# Fitting a nanobody to a thermonuclease family protein

How can one binder suit acidic loops, exposed aromatic rings, basic side chains and a proline-rich tail all at once? That is the problem posed by this site on a thermonuclease family protein from Pseudomonadota.

Target sequence: MVCASPLAFADFSGKVIGITDGDTITVLREKTPVKIRLADIDAPESAQPFGNRAKQTLSDLAFGKVVRVDARGKDKYRRTLATIYIDDKNVNAEMVRLGMAWVYRKHAPKKPGLYRIESEAKLARRGLWADSKPVPP

Starting nanobody: DVQLQESGGGLVQAGGSLRLSCAASGSIDDFPAMGWWRQAPGKEREFVARIFIGGDAKLADSVKGRFTISIDSAENTLALQMNRLKPEDTAVYYCFAFGRRQYWGQGTQVTVSS

Modelled complex:
């Protein structure tokens, strides 16, 4: 039986060379691009309402910078599930703090700090919490 | 993909009440926001109410004090309780869910007679 690449579960650092949407980036591990799905959070797909704002925010935070990737495994699309850090600051949590992402409740285990950050973003009406309404069809 | 299905519409006399439900085929916990819009004949869709995950609700001014929005996590449904209905509440009511993608139900007719 051939497993997924063993490198998918090791911590590594690399430059962010692409932003797909508010929860998906590409990090260059040495010379290999690695698709990263930010663990514990969700953001709108880039083509959906609010999706461009979430993508742009993640780009402003991380594009072109070296991040530490704290990997947990892969999802069903072969993306590395990870928390990413810049100078020890948790980028996944920052997206939630700015109201550009929300906590992914099905697979986010007990993370009271992340839920607290989400609640603060809601109370502050940041990002998606700023009385946003979906665009009707 | 998620399917949203409204129910509970119908004909009611002015002053009466109705309760709309919206059942989701996927978990409603995937959606930071869910809510209701309505469309009267010849008009554009208008906002009625939305609720954030965790229970923070907002209602349109025209329905404040008469309508209540809630989530029943055990039944995986969104509800709209409509009291003291007026003829101007007559419309097709659409459920929506906002998350990674945006979903809309097919609508349920509410008709309020004088």
């Amino acid at each position: 039986m051939v497993c997924a690449s063993p490198l998918a579960f090791a911590d590594f650092s690399g430059k962010v060379i692409g932003i797909t949407d508010g929860d998906t980036i590409t990090v260059l591990r040495e010379k290999t691009p690695v698709k990263i799905r930010l663990a514990d959070i969700d953001a709108p797909e880039s083509a959906q309402p609010f999706g461009n704002r979430a993508k742009q925010t993640l780009s402003d935070l991380a594009f072109g910078k070296v991040v530490r990737v704290d990997a947990r495994g892969k999802d069903k699309y072969r993306r590395t599930l990870a928390t990413i850090y810049i100078d020890d600051k948790n980028v996944n949590a920052e997206m939630v703090r700015l109201g550009m992402a929300w906590v992914y409740r099905k697979h986010a285990p007990k993370k009271p700090g992340l839920y607290r950050i989400e609640s603060e973003a809601k109370l502050a009406r940041r990002g998606l919490w700023a009385d946003s309404k979906p665009v009707p069809p | 993909d998620v399917q949203l299905q409204e129910s509970g519409g119908g004909l009611v006399q002015a002053g009466g009440s109705l309760r709309l439900s919206c059942a989701a085929s996927g978990s409603i916990d995937d959606f930071p926001a869910m809510g209701w819009w309505r469309q009267a004949p010849g008009k554009e869709r208008e906002f009625v109410a939305r609720i954030f995950i965790g229970g923070d609700a907002k209602l349109a001014d025209s329905v404040k004090g008469r309508f209540t929005i809630s989530i029943d996590s055990a039944e995986n449904t969104l509800a709209l309780q409509m009291n003291r209905l007026k003829p101007e509440d007559t419309a097709v009511y659409y459920c929506f869910a906002f998350g990674r993608r945006q979903y809309w139900g097919q609508g349920t007719q509410v008709t309020v007679s004088s």

Every structure and binding outcome here is predicted by modeling, not measured. Numbering is sequential along each chain, not by an antibody scheme. Residues belong to the binder unless marked as the target's, and each mutant is made from, and compared with, the best design so far.

## The CDR loops and their partners

Would D30G+R50H+D56H+G99T be expected to beat the starting design? Probably not; it is predicted to fall far short. The salt bridges from D30, R50 and D56 to target K106, D131 and R125, respectively, disappear. H56 rests against target R125 and hydrogen-bonds to target D131, apparently too little compensation, though G99T may also contribute.

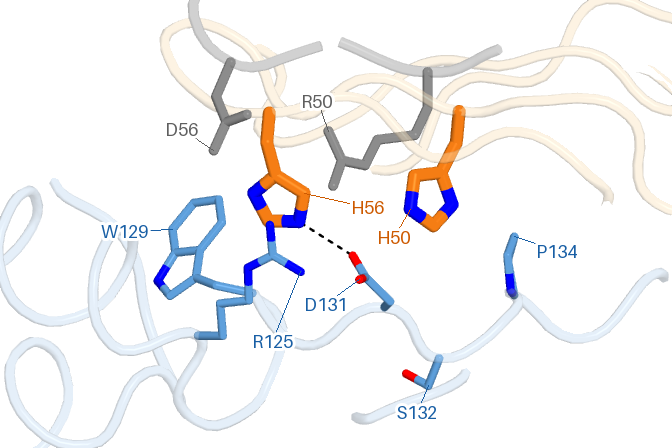
D56H and R50H near target R125, D131 and S132, with old side chains gray, new ones orange and target residues blue. The close-ups each come from a single predicted structure, whose polar contacts are dashed; a bond that most other predictions lack is treated as absent in the text.

Does P32F+D56G+K58N+R100K raise predicted binding? It doesn't; it lowers it. F32 adds contact with target L128, but G56 gives up the salt bridge to target R125. In CDR3, K100 pairs with target D23 and no longer with D42, perhaps because lysine cannot span neighboring carboxylates as arginine can.

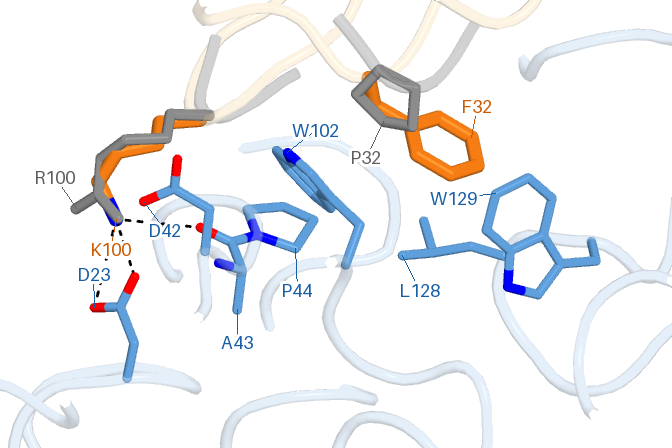
R100K and P32F with target D23, D42, W102, L128 and W129.

Where does P32R+I53W+G99W stand in predicted binding? Far behind the starting design. P32 originally lies against target W102 and W129, I53 meets target R105, and G99 grazes target P44 and W102. The larger replacements may crowd this surface, but the mutant cannot be placed reliably, so its contacts are unknown.

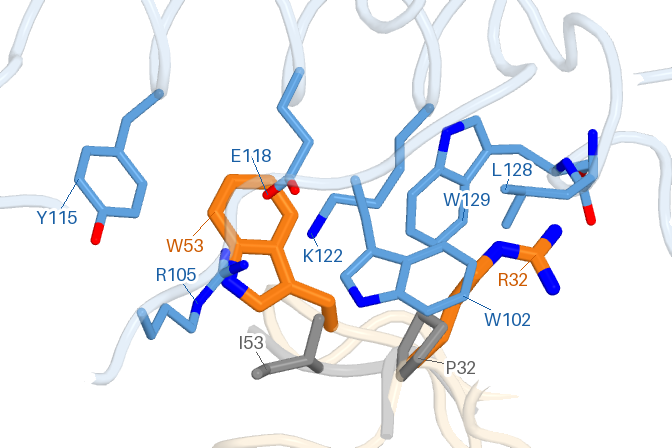
P32R and I53W overlaid on the earlier pose, near target W102, R105 and W129.

Does P32F+D56G+G99S tend to improve or spoil modeled binding? It spoils it badly. F32 again reaches target L128, while position 56 loses target R125 and I53 loses target R105. S99 makes only the glancing contacts that glycine does, so the contacts do not fully explain the size of the drop.

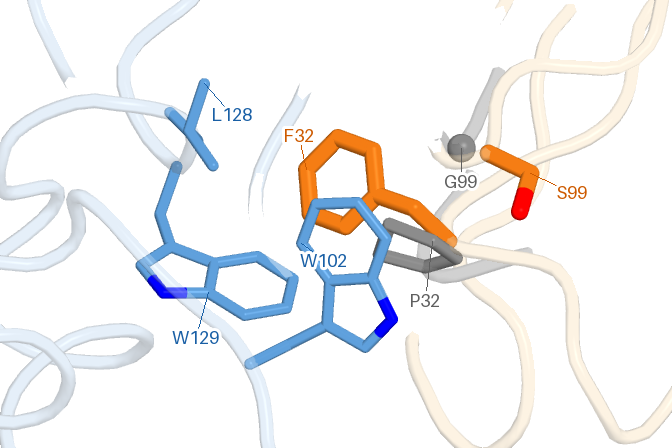
P32F and G99S beside target W102, L128 and W129.

What is the predicted verdict on F52L+D56E+G99L? Strongly detrimental. F52 originally sits against target K122 and W129, and leucine lacks its flat ring. Glutamate preserves the charge at 56, which casts suspicion on the two leucines, but no dependable pose is available to check.

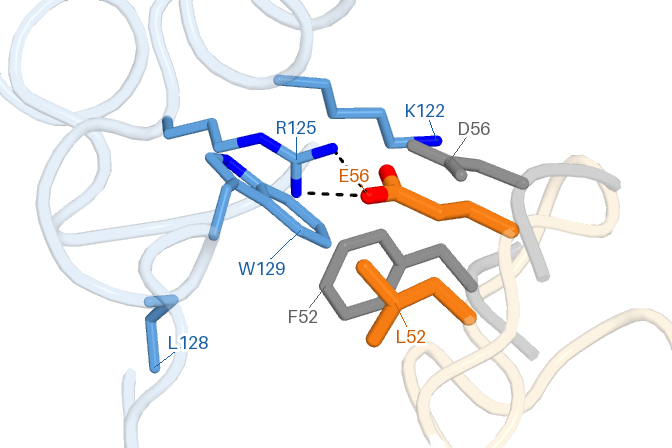
F52L and D56E near target K122, R125 and W129.

If I53D+G99M+R100H is introduced, is binding predicted to drop? Yes, steeply, and the binder's placement becomes uncertain. Histidine is shorter than arginine and mostly neutral, so it probably cannot maintain the salt bridges from R100 to target D23 and D42. The other mutations may add to the damage.

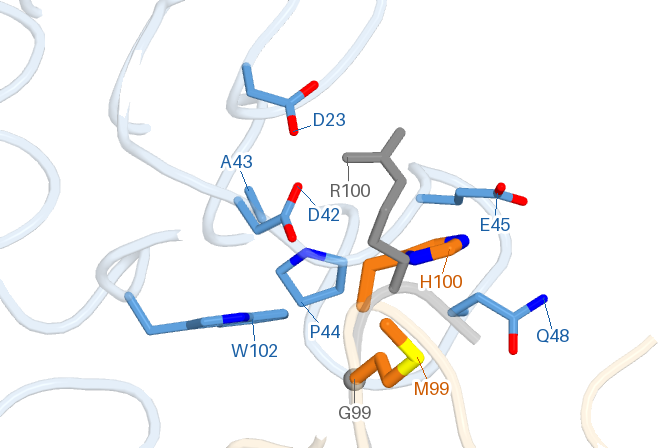
R100H and G99M overlaid on the earlier pose, near target D23, D42 and E45.

## CDR1, CDR2 and the target's helical face

Assuming D30W+P32F+G54I+D56G were built, would it beat the starting design? The prediction is yes, and it becomes the best design so far. W30 trades a salt bridge with target K106 for packing against it. F32 spans target W102, L128 and W129, while I54 reaches target E118, K122 and W129. G56 forfeits its salt bridge, and G55 replaces I53 in hydrogen-bonding through its backbone to target K122. Greater nonpolar burial plausibly outweighs the lost charge pairs, though no single mutation can take the credit.

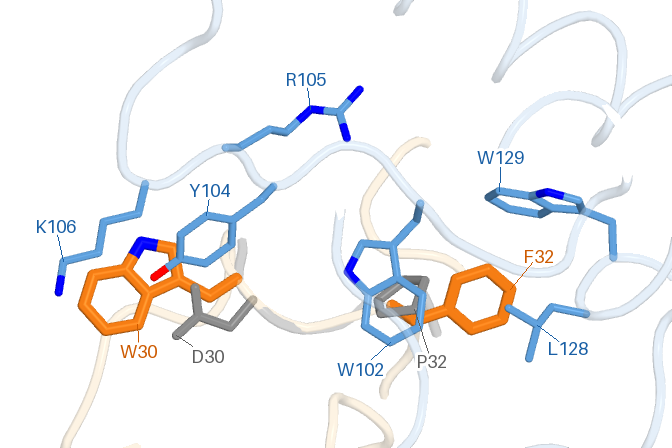
P32F and D30W with target W102, K106, L128 and W129.

Does A33S+A57T+K58E raise computed binding? It does, and all three mutations are carried forward. None of the new residues touches the target steadily, and position 58 loses contact with target D131. Elsewhere, W30 gains target Y104 and R50 gains a hydrogen bond to target S132, while F47 leaves target K133. The benefit may be indirect.

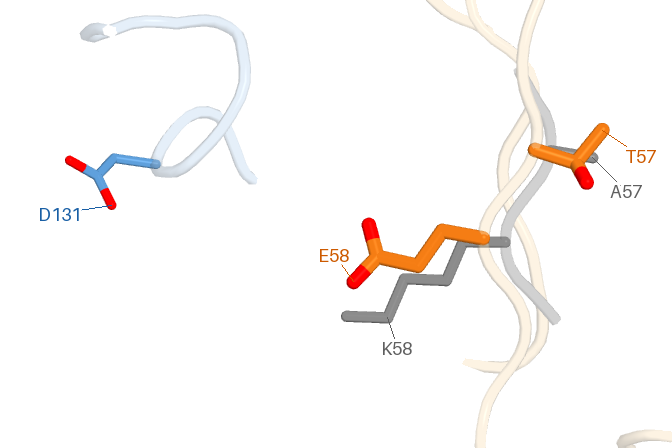
K58E and A57T shown with target D131.

## The acidic loops and the adjoining aromatic patch

Where does R50E+R100V+R101E stand against the best design so far? Far behind in predicted binding, with no trustworthy pose. Beforehand, R100 pairs with target D21, D23, D42 and E45, R101 pairs with target E45, and R50 hydrogen-bonds to target S132. Removing positive charge and adding negative charge opposite acidic loops probably turns attraction into repulsion.

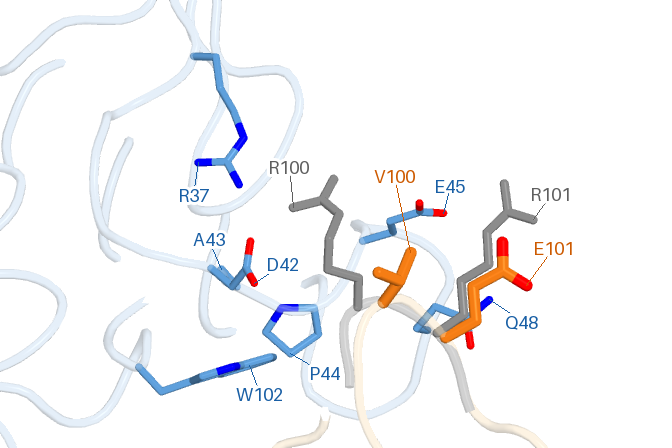
R100V and R101E overlaid on the earlier pose, near target D42, E45 and Q48.

Is F96L+F98Y+G99S expected to improve or spoil binding? To spoil it. L96 still meets target P134. Y98 hydrogen-bonds to the backbone of target P49, but loses the packing that F98 has with target P49, S132 and K133. R50, R100 and W104 also lose hydrogen bonds to the target's backbone, suggesting a disturbance that spreads beyond the mutated residues.

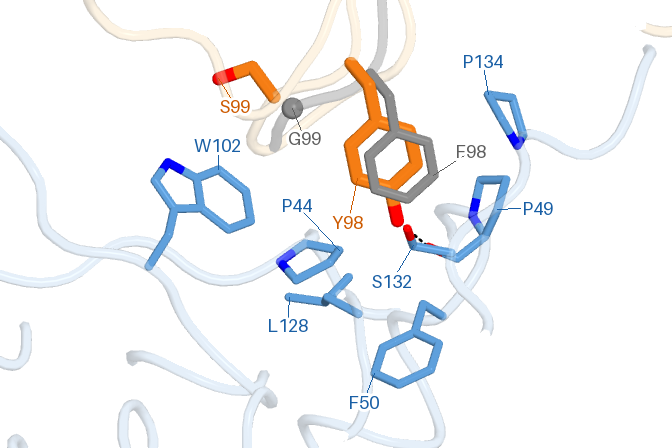
F98Y and G99S among target P44, P49, L128 and P134.

What is the verdict on W30D+F32P+I54G+G56D? Detrimental, by prediction. Restoring these starting residues gives D30 and D56 salt bridges to target K106 and K122. However, position 32 loses target L128, and G54 only brushes the helix that isoleucine covers. This supports the inference that packing is worth more here than these charge pairs.

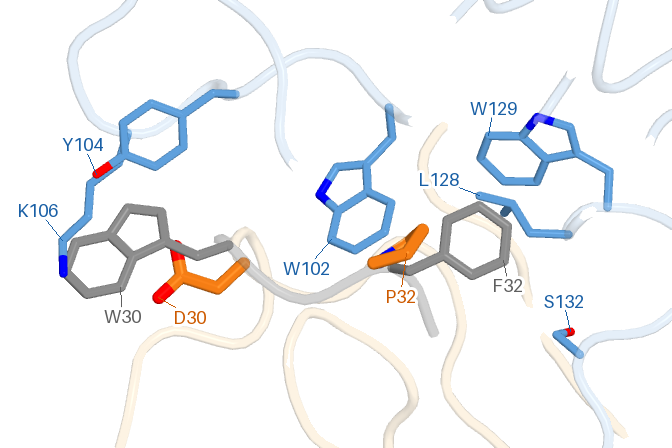
F32P and W30D near target W102, K106, L128 and W129.

With G99T+R100A+R101M in place, is binding predicted to drop? Yes, sharply. Neither alanine nor methionine can reproduce the arginines' salt bridges to the target's acidic loops, and threonine adds a branched side chain where there was none. Either change could matter, but the modeled complex is too uncertain to tell.

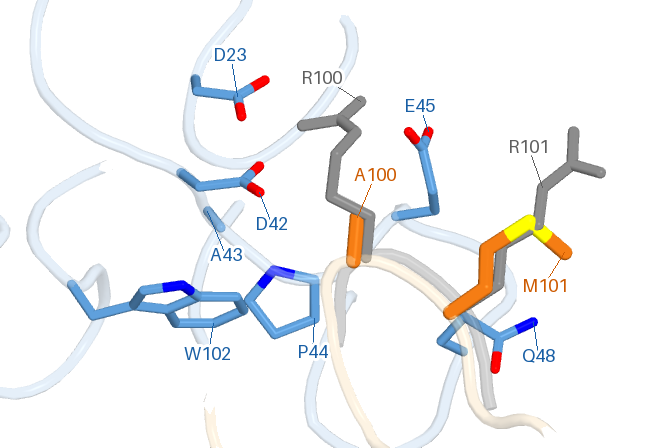
R100A and R101M with target D23, D42, E45 and Q48.

Would W30D+F98M+G99S+R100K outdo the best design so far? Probably not; its predicted binding is much weaker. D30 keeps its neighbors and pairs with target K106, but M98 retains only target P44 from the broad patch under F98. K100 keeps a salt bridge only to target D23, suggesting that positive charge alone does not replace arginine.

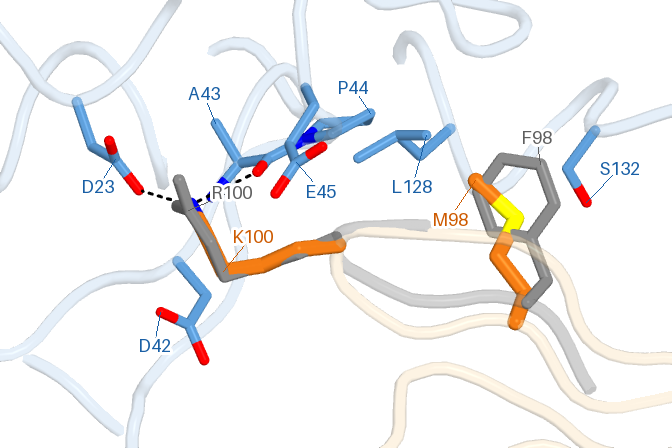
R100K and F98M near target D23, D42, P44 and L128.

## Around target W129 and the proline-rich tail

Does F32R+F52M+G55A+G56E raise predicted binding? No, it lowers it greatly, and no reliable binding arrangement emerges. F32 and F52 both lie against target W129 beforehand. Removing their rings and bringing a charge to that nonpolar patch is a likely cause, and A55 might also disturb the backbone hydrogen bond to target K122.

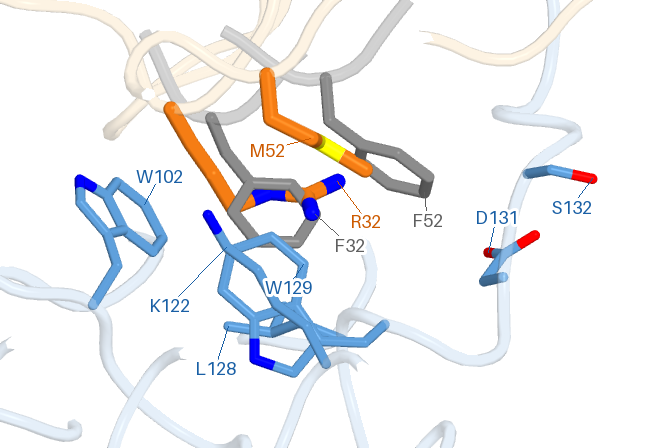
F32R and F52M beside target W102, K122, L128 and W129.

Where does W30Y+I54V+F96T stand in modeled binding? Ahead, so it becomes the best design so far. Y30 still lies against target Y104 and K106, though its backbone bond to target W102 is gone. V54 keeps target K122 and W129 while releasing R105 and E118, and T96 keeps target P134. Smaller side chains apparently suffice, but the contacts do not explain the gain.

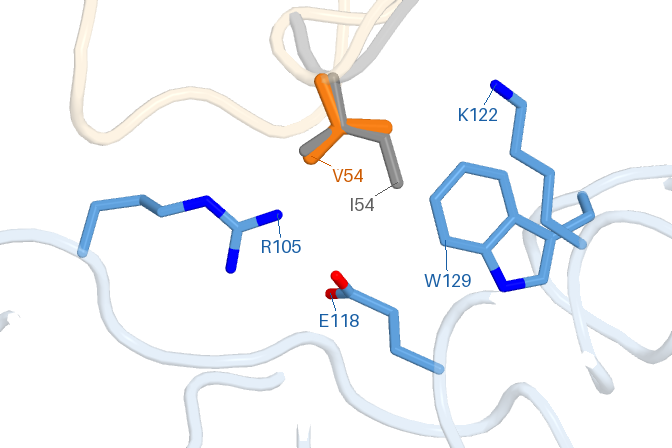
I54V with target R105, E118, K122 and W129.

Does F52Y+F98V+R100Y tend to help or harm predicted binding? It harms it severely, leaving the pose unresolved. Tyrosine lacks the charge that R100 offers target D21, D23 and D42, and valine is probably too short to span target P49, L128 and P134 as F98 does. The effect of Y52 cannot be separated from these.

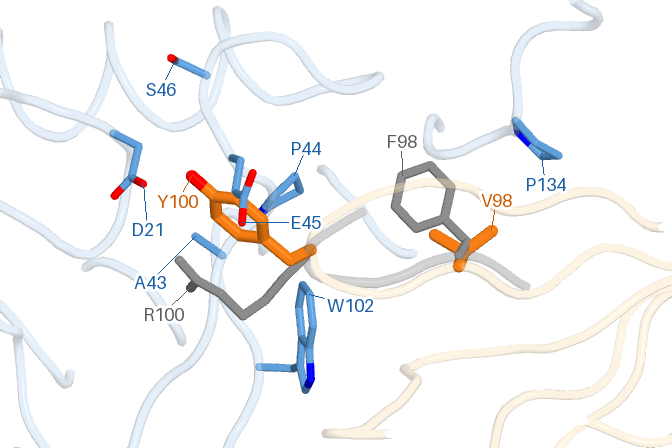
R100Y and F98V overlaid on the earlier pose, near target D21, E45 and P134.

What is the computed verdict on F98I+G99M+R101Y+Q102W? Highly detrimental. I98 has no lasting contact with the target, and M99 gains none despite its bulk. Y101 stays against target E45 and Q48 but cannot form a salt bridge, while the binder's new W102 loses glutamine's hydrogen bond to the backbone of target V135.

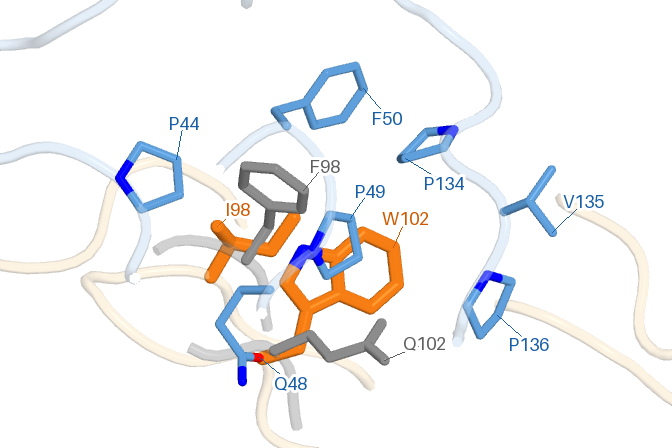
Q102W and F98I among target Q48, P49, P134 and V135.

## The whole interface

The best design overall carries D30Y+P32F+A33S+G54V+D56G+A57T+K58E+F96T and is predicted to bind far better than the start.

Its sequence: DVQLQESGGGLVQAGGSLRLSCAASGSIDYFFSMGWWRQAPGKEREFVARIFIVGGTELADSVKGRFTISIDSAENTLALQMNRLKPEDTAVYYCTAFGRRQYWGQGTQVTVSS

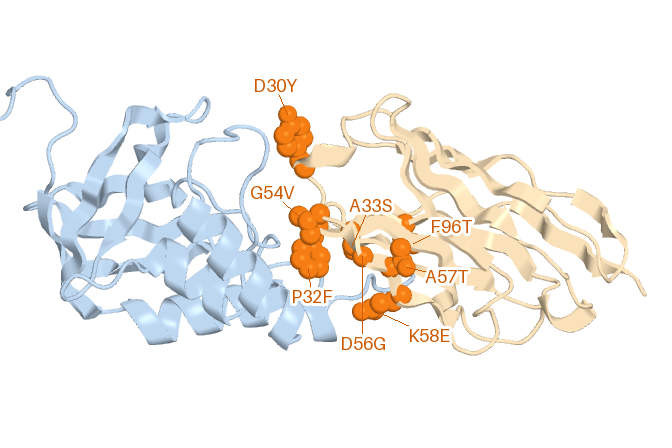
The final complex, with the target pale blue, the binder pale orange and side chains that differ from the start as orange spheres.

What does this target want from a binder? Because the mutations come in groups, preferences at single positions are inferences.

At the acidic loops, the predictions favor arginines: R100 pairs with target D21, D23 and D42, and R101 with target E45. They also favor phenylalanine at 98, spanning target P49, L128 and P134, while Q102 and W104 lie along the target's tail and hydrogen-bond to its backbone.

Around target W129, they favor nonpolar cover from F32, F52 and a branched residue at 54, alongside glycines at 55 and 56. An aromatic residue at 30 suits target Y104 and K106. In the final model, R50 adds hydrogen bonds to target W129 and S132, and E58 pairs with target R125.

The predictions argue against replacing the CDR3 arginines, substituting F52 or F98, or putting arginine at 32. They also favor keeping G99: although it hardly contacts the target, every mutant that replaces it falls behind, perhaps because the loop needs glycine's small size or backbone freedom.